Sequence changes in a nanobody against a DUF4174 domain-containing protein

The target is a DUF4174 domain-containing protein from Planctomycetota.

Target sequence: MRIRAAGVASIAAALLCGCHGSDPEPRTDAGRRGAKEAVMSESDRSTTDRLVDRWRWRHRLLVVRSDRDALLAEQASLVESREAAWVDREMKLVLLTTDGGLVVDRFVDGGPVGESFSSGVEHLLVDRYGLESGHQGIAAALVGKDGGVKARWSELVDPEAVFDLVDAMPMRIREVRETEE

Starting nanobody (VHH), numbered sequentially along the chain: QVQLVESGGGLVQAGGSLRLSCAASGRTFRILTMGWFRQAPGKEREFVAAIIWFSGSTYYADSVKGRFTISRDNAKNTVYLQMNSLKPEDTAVYYCAASERWTADLGPSIFDYWGQGTQVTVSS

The two are predicted to dock like this:
Amino acid sequence: MRIRAAGVASIAAALLCGCHGSDPEPRTDAGRRGAKEAVMSESDRSTTDRLVDRWRWRHRLLVVRSDRDALLAEQASLVESREAAWVDREMKLVLLTTDGGLVVDRFVDGGPVGESFSSGVEHLLVDRYGLESGHQGIAAALVGKDGGVKARWSELVDPEAVFDLVDAMPMRIREVRETEE
Amino acid sequence: QVQLVESGGGLVQAGGSLRLSCAASGRTFRILTMGWFRQAPGKEREFVAAIIWFSGSTYYADSVKGRFTISRDNAKNTVYLQMNSLKPEDTAVYYCAASERWTADLGPSIFDYWGQGTQVTVSS
């Protein structure tokens, strides 16, 4: 019997996931083989590892996946309207599409700016954070500084809901206390 | 910085086809939107087509819908404009443009980088 889990990557280390990749040179050995089987380049894995390492212990993430650019743009606009509070909590917005993604660095007049990445990296992040359901509609995960998923949504995320969750976290409470001292 | 180099322009008879290419180099990971504009003599530069780099979503001016197709090759950092069923009114210098912003505002002011342009001439 084959069991597939669509949980968060490293969600309490209790769930499992799968992956899918773009088409560069390296071959994979997944259940279906050939040139198209879950082909993810060594560059895609290296880029994913570098991003995750950059975030760990430095940033909380809101990772949002959608097949609809309009929903991702609206999510970015909601975050922009709260940018100061977002930055104060050391948040990063990560947007995932069917064809790649974007790590938002900041907002400038007229929209978000940041670093784009390939569909191979997108697939690895979907697998890591358990966002497979976002291939139709929208799915989101709040990821703590420890890399664990702390909350999930199947709709556009109100930044204030994120702030309420973050502000209740022990690490955030300690951060605020140390700043006041 | 980002540099954009267009190619593929030329002279073609009405009803014909051309494919323009635009290769991006430099800090290309910062590009979120690429597109094509055109300028006929004595007229303002006008939007033709755009593609959102990381999602592949495309947008077209009404005057070219159904005749022109924008596409991308992420591995080559290159965007293409396939122009079919060309008309004399399509005669212009075509410019590749790129923006560091993801935006639905496709006016020229949001584009940070521009190519030198390539001439397309459609004869009747």

All structures and outcomes described here come from computational prediction, and none reflects a measured affinity.

Round 1 makes the change E100L in CDR3 of the binder, and the variant scores below the starting design. Both glutamate and leucine only graze target P112 and V113, so the added hydrophobic surface finds little to cover. Binder R30 also ceases to sit near the like charge of target R106. Neither observation explains the decline, and the starting design remains the baseline.

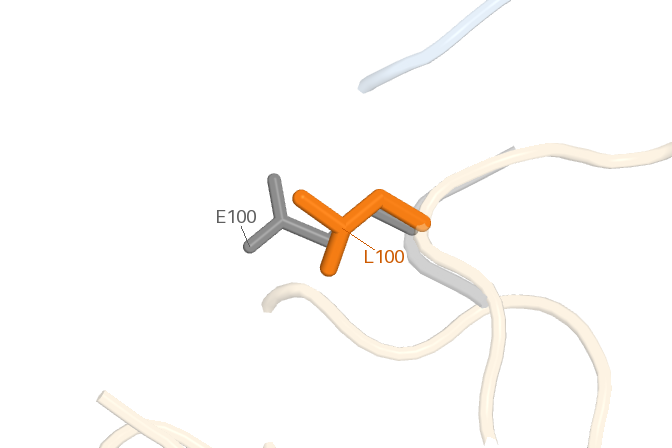
E100L, with the old binder laid onto the new pose, the old side chain gray and the new one orange; target residues, blue in close-ups, are too distant to be drawn here. Dashes in these pictures mark polar contacts in a single prediction; the text goes by what most predictions agree on, which may be fewer bonds.

In round 2, R101I in CDR3 is predicted to be severely damaging. The arginine lies against target V108 and hydrogen bonds to the backbone of target D109, whereas the isoleucine variant cannot be placed reliably on the target. An isoleucine side chain cannot donate that bond, although this alone need not account for so large a loss.

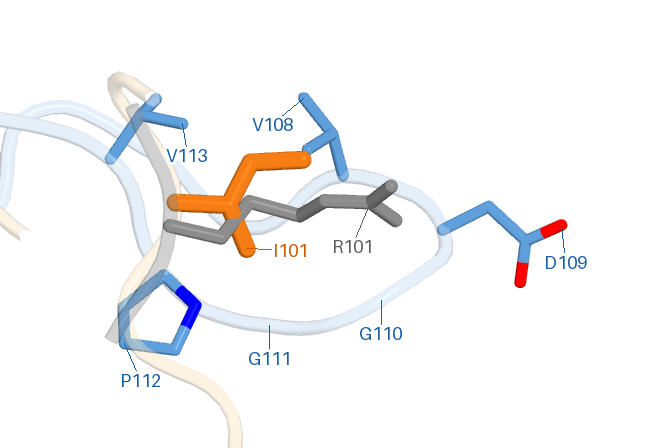
R101I beside target residues V108 to V113.

Round 3 combines two CDR3 changes, E100L/A104L, and computed binding goes up. Binder L100 still only brushes the target, at P112, V113 and G114. At binder position 104, where alanine has no stable contact, the longer leucine reaches D69 and A73 on a target helix. Elsewhere, binder Y59 gains a hydrogen bond to target D69, binder R72 loses its salt bridge to target D99, and binder R30 is no longer near target R106. Because E100L alone scores lower, the gain probably comes from A104L covering more of the helix. Both changes enter the baseline.

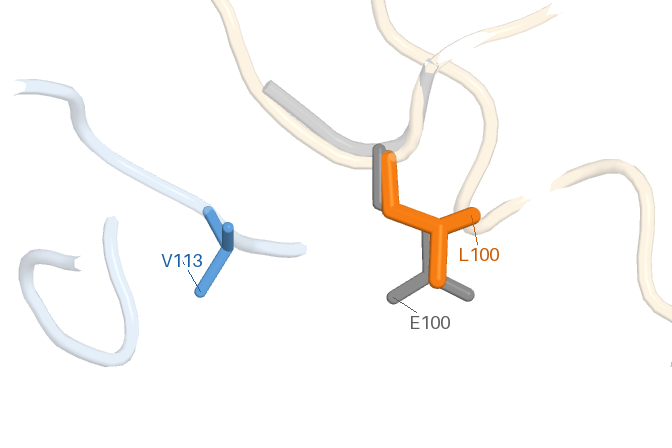
The E100L change of E100L/A104L, with target V113.

Round 4 pairs a CDR1 change with one in CDR3, L32A/W102L, and predicted binding is greatly reduced. In the baseline, binder L32 rests on target L102 and V113. Binder W102 lies against target D69, L72, A73, L95 and P112, and shares a main-chain hydrogen bond with that proline. With both side chains made smaller, no dependable binding mode emerges. Lost hydrophobic packing is a likely cause, but the effects of the two changes cannot be separated.

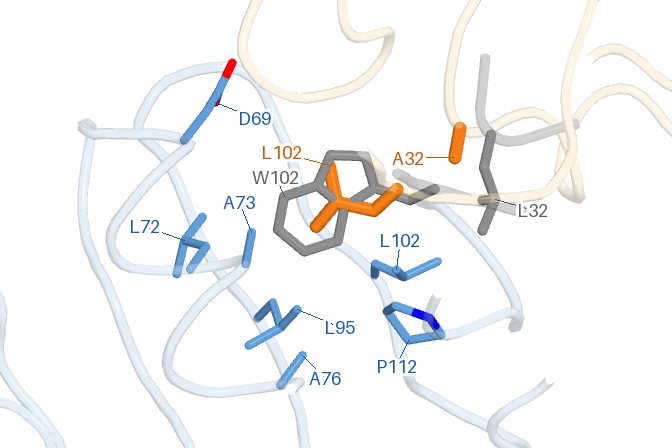
L32A/W102L, with target D69, L72, A73, A76, L95, L102 and P112.

With L32E in CDR1, the round 5 variant scores far below the baseline. The leucine's packing against target L102 and V113 gives way to glancing contact with target L102 and S116. In CDR2, binder F54 loses a hydrogen bond to target T97, and binder S55 stops packing against the same residue. A carboxylate is costly to bury against nonpolar side chains, which may explain why this patch and the neighboring loop both loosen.

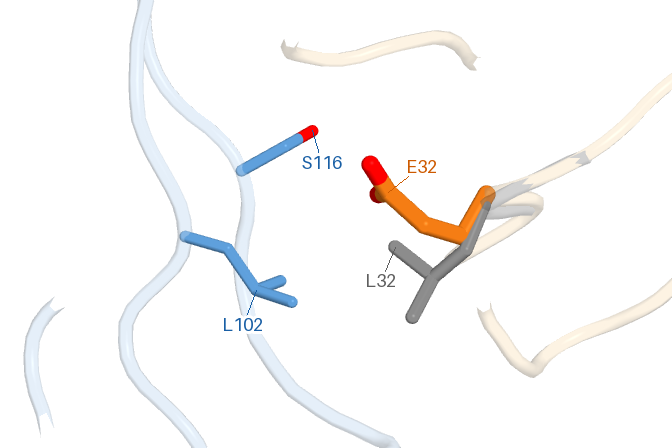
L32E near target L102 and S116, with the old binder laid onto the new pose.

Round 6 introduces F54R in CDR2, and computed binding goes down sharply. The phenylalanine covers target strand residues T97, G101 and L102, with backbone-mediated hydrogen bonds to target T97 and G100. The arginine variant has no well-defined position on the target. Glycine leaves a strand's backbone exposed, and a flat ring plausibly suits that surface better than a flexible, charged chain.

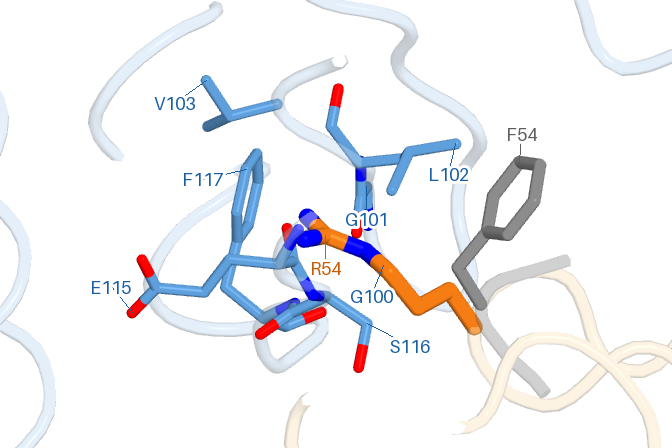
F54R laid onto the earlier pose, with target G100 to V103 and E115 to F117.

In round 7, the CDR2 change S57R is predicted to be damaging. Serine hydrogen bonds to target D69, while arginine lies against that aspartate and forms a salt bridge with it. These apparently favorable contacts do not explain the result. One possibility is that immobilizing and desolvating a long charged side chain costs more than the ion pair returns.

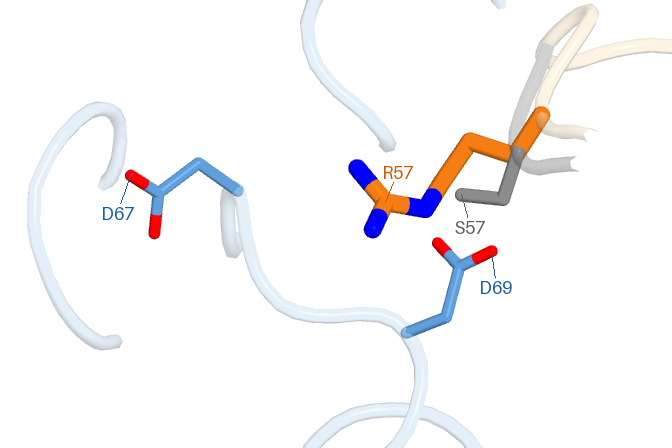
S57R with target D67 and D69.

Round 8 tests F29D in CDR1, and predicted binding is improved. The phenylalanine lies against target E115 and makes backbone hydrogen bonds with target S116, whereas aspartate only skims both. Its neighbor, binder R30, now comes to rest against target E115. Since position 29 itself loses contact, the benefit may come indirectly from a rearranged loop. F29D joins E100L/A104L in the baseline.

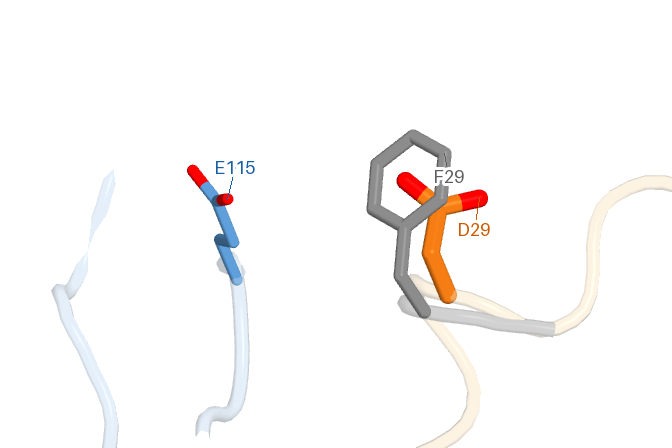
F29D with target E115.

Round 9 places R101Y in CDR3, and the result scores far below the baseline. Here the arginine contacts target V108 and G110 and retains its hydrogen bond to the backbone of target D109. The tyrosine variant yields no trustworthy complex. A rigid aromatic ring may be hard to accommodate beside this target loop.

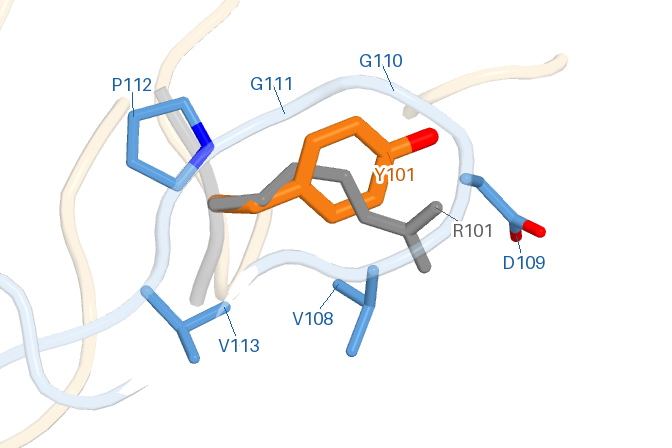
R101Y alongside target V108 to V113.

For W102S in CDR3, tested in round 10, computed binding goes down steeply. The tryptophan spans target D69, L72 and A73 on the helix and target L95 and P112 on the strands, and with serine the binder's placement becomes uncertain. A small polar side chain presumably leaves this largely hydrophobic site unfilled.

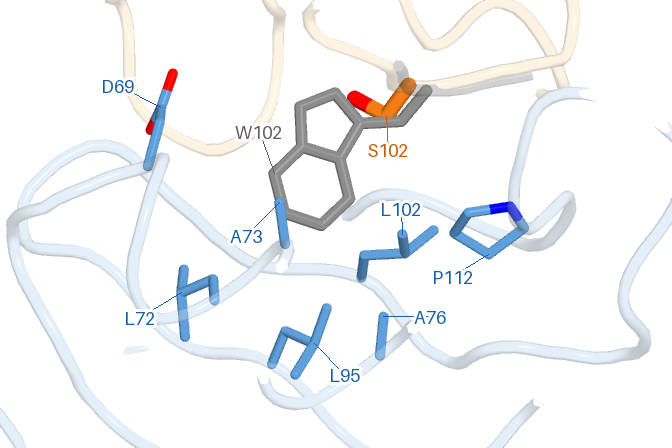
W102S laid onto the earlier pose, with target D69, L72, A73, A76, L95, L102 and P112.

Round 11 alters CDR1 and CDR2 together with L32Y/Y59I, a pair predicted to be highly damaging. The first change puts a larger ring where leucine fits against target L102 and V113. The second removes the tyrosine that hydrogen bonds to target D69. No reliable arrangement is found for the complex, and this round alone cannot assign the loss to either change.

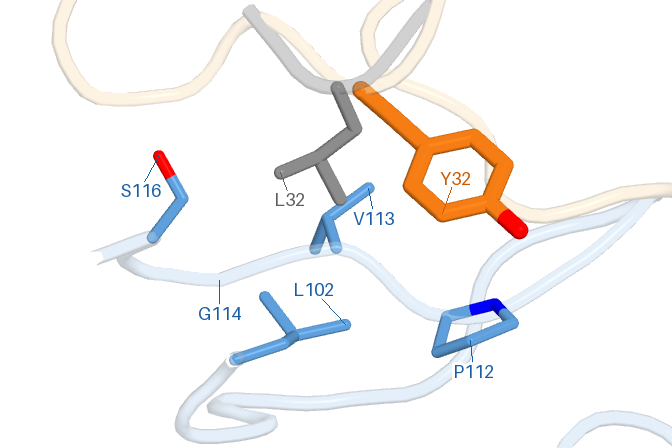
The L32Y change of L32Y/Y59I, laid onto the earlier pose, with target L102, P112, V113, G114 and S116.

In round 12, R101V in CDR3 leaves predicted binding essentially unchanged. Valine gives up the arginine's contact with target V108 and its hydrogen bond to target D109, and instead lies against target G110, G111 and V113. This alternative packing appears to compensate, so neither the charge nor the hydrogen bond is indispensable. The contacts do not show why valine is tolerated when isoleucine, just one carbon larger, fares so poorly, although the two are tested on different baselines. The baseline keeps R101.

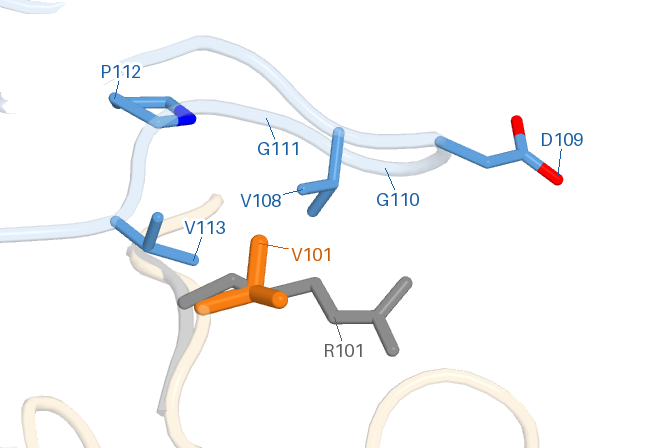
R101V with the target segment from V108 to V113.

Round 13 makes the CDR2 change F54L, and predicted binding is strongly reduced. The ring's packing against target T97, G101 and L102 and the associated hydrogen bonds are replaced by marginal contact with target T97, D99, G101 and S116. Other contacts go too: binder R30 with target E115, binder L32 with target V113, and binder Y59 with target D69. Hydrophobicity alone thus seems insufficient at position 54, where the ring's size and flatness may help seat the whole binder.

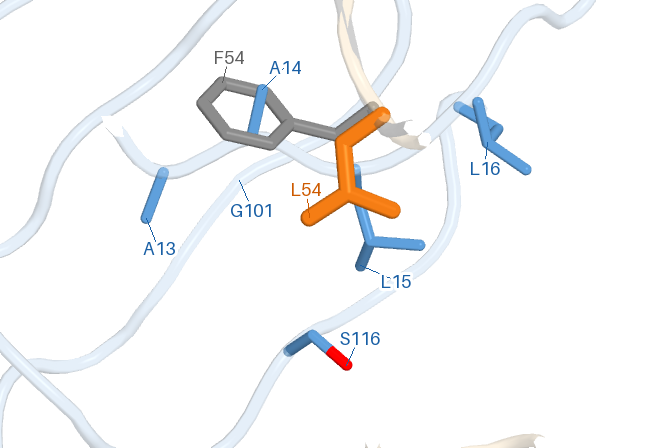
F54L, with the old binder laid onto the new pose and target A13 to L16, G101 and S116 drawn.

The round 14 variant carries F111Y in CDR3 and scores below the baseline. Neither phenylalanine nor tyrosine makes a persistent contact with the target, so the interface offers no direct explanation. The added hydroxyl might affect how CDR3 sits against the rest of the nanobody.

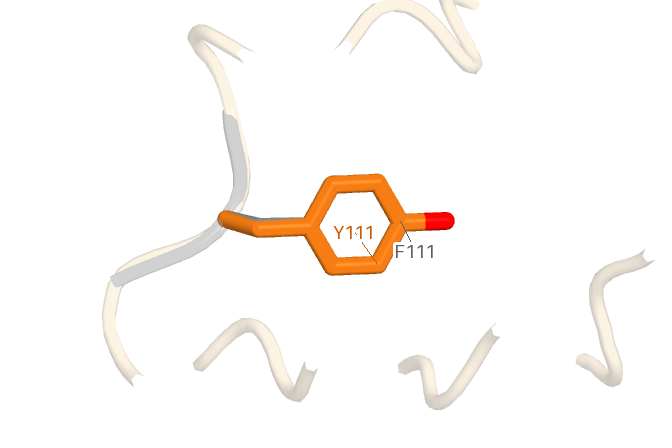
F111Y, with the old binder laid onto the new pose and no target residue near enough to draw.

In round 15, W102F in CDR3 is predicted to be advantageous. Phenylalanine preserves the tryptophan's contacts with target D69, L72, A73, L95 and P112, including the main-chain hydrogen bond to P112, and also reaches target L102. The smaller ring may fit more snugly between helix and strands while supplying the nonpolar bulk that serine lacks. W102F is carried into the baseline.

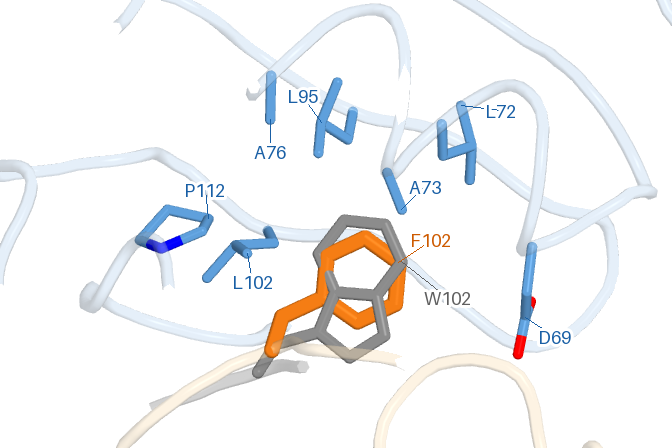
W102F among target D69, L72, A73, A76, L95, L102 and P112.

Round 16 tests L32Y alone in CDR1, and computed binding goes down by a wide margin. Leucine again rests on target L102 and V113 in the baseline, while the tyrosine variant has no reliable placement. L32Y could therefore account for the loss in round 11, leaving the effect of Y59I unknown. Together with L32E, this suggests a site suited to a nonpolar side chain of moderate size.

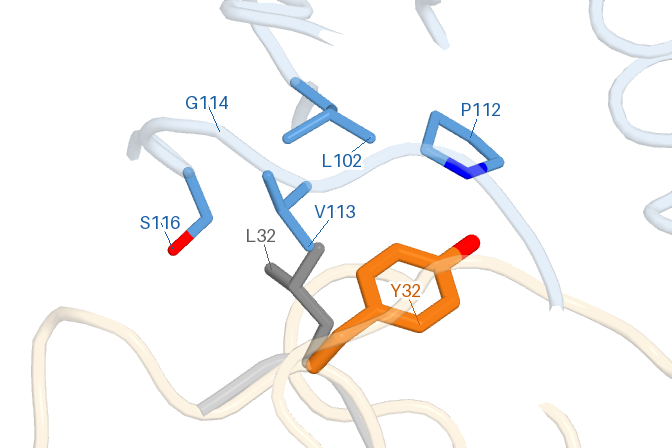
L32Y laid onto the earlier pose, with target L102, P112, V113, G114 and S116.

Round 17 introduces F54K in CDR2, which is predicted to be severely damaging. In this baseline the phenylalanine contacts target L72, T97, G101 and L102 and shares a main-chain hydrogen bond with target G100. Lysine gives no well-defined complex. Like arginine and leucine, it lacks the aromatic face that this surface appears to prefer, and the baseline stands.

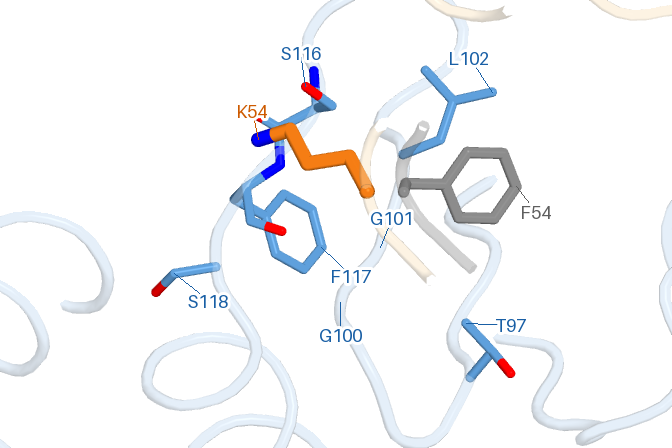
F54K laid onto the earlier pose, with target T97, G100 to L102 and S116 to S118.

The best design overall is that of round 15, carrying F29D/E100L/W102F/A104L. It scores far above the starting nanobody, and its interface is predicted with confidence.

Final sequence: QVQLVESGGGLVQAGGSLRLSCAASGRTDRILTMGWFRQAPGKEREFVAAIIWFSGSTYYADSVKGRFTISRDNAKNTVYLQMNSLKPEDTAVYYCAASLRFTLDLGPSIFDYWGQGTQVTVSS

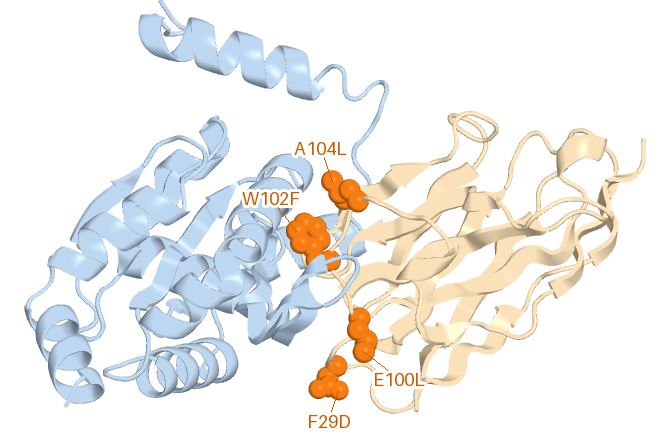
The whole final complex, with the target pale blue, the binder pale orange and side chains that differ from the start as orange spheres.

Taken together, the predictions favor a hydrophobic core formed by binder positions 32, 54 and 102, all of which touch target L102. Leucine is preferred at 32, where it also meets target V113, and phenylalanine at 54, over target T97 and G101. Position 102 favors an aromatic ring among target L72, A73, L95 and P112, with phenylalanine ahead of tryptophan. Leucine at 104, tested only alongside E100L, extends the packing along the target helix at D69, A70 and A73.

Around this core, the favored design hydrogen bonds to target D69 through the neutral binder residues S55, S57 and Y59, and to the backbone of target D109 and G110 through binder R101 and T103. Valine is a tolerated alternative at 101. Aspartate is preferred to phenylalanine at binder position 29, and in the final model the adjacent R30 lies against target G114 and E115 and forms a salt bridge with target D105. In the binder, the predictions argue against glutamate or tyrosine at 32, leucine or a basic residue at 54, arginine at 57, isoleucine or tyrosine at 101, serine at 102 and tyrosine at 111.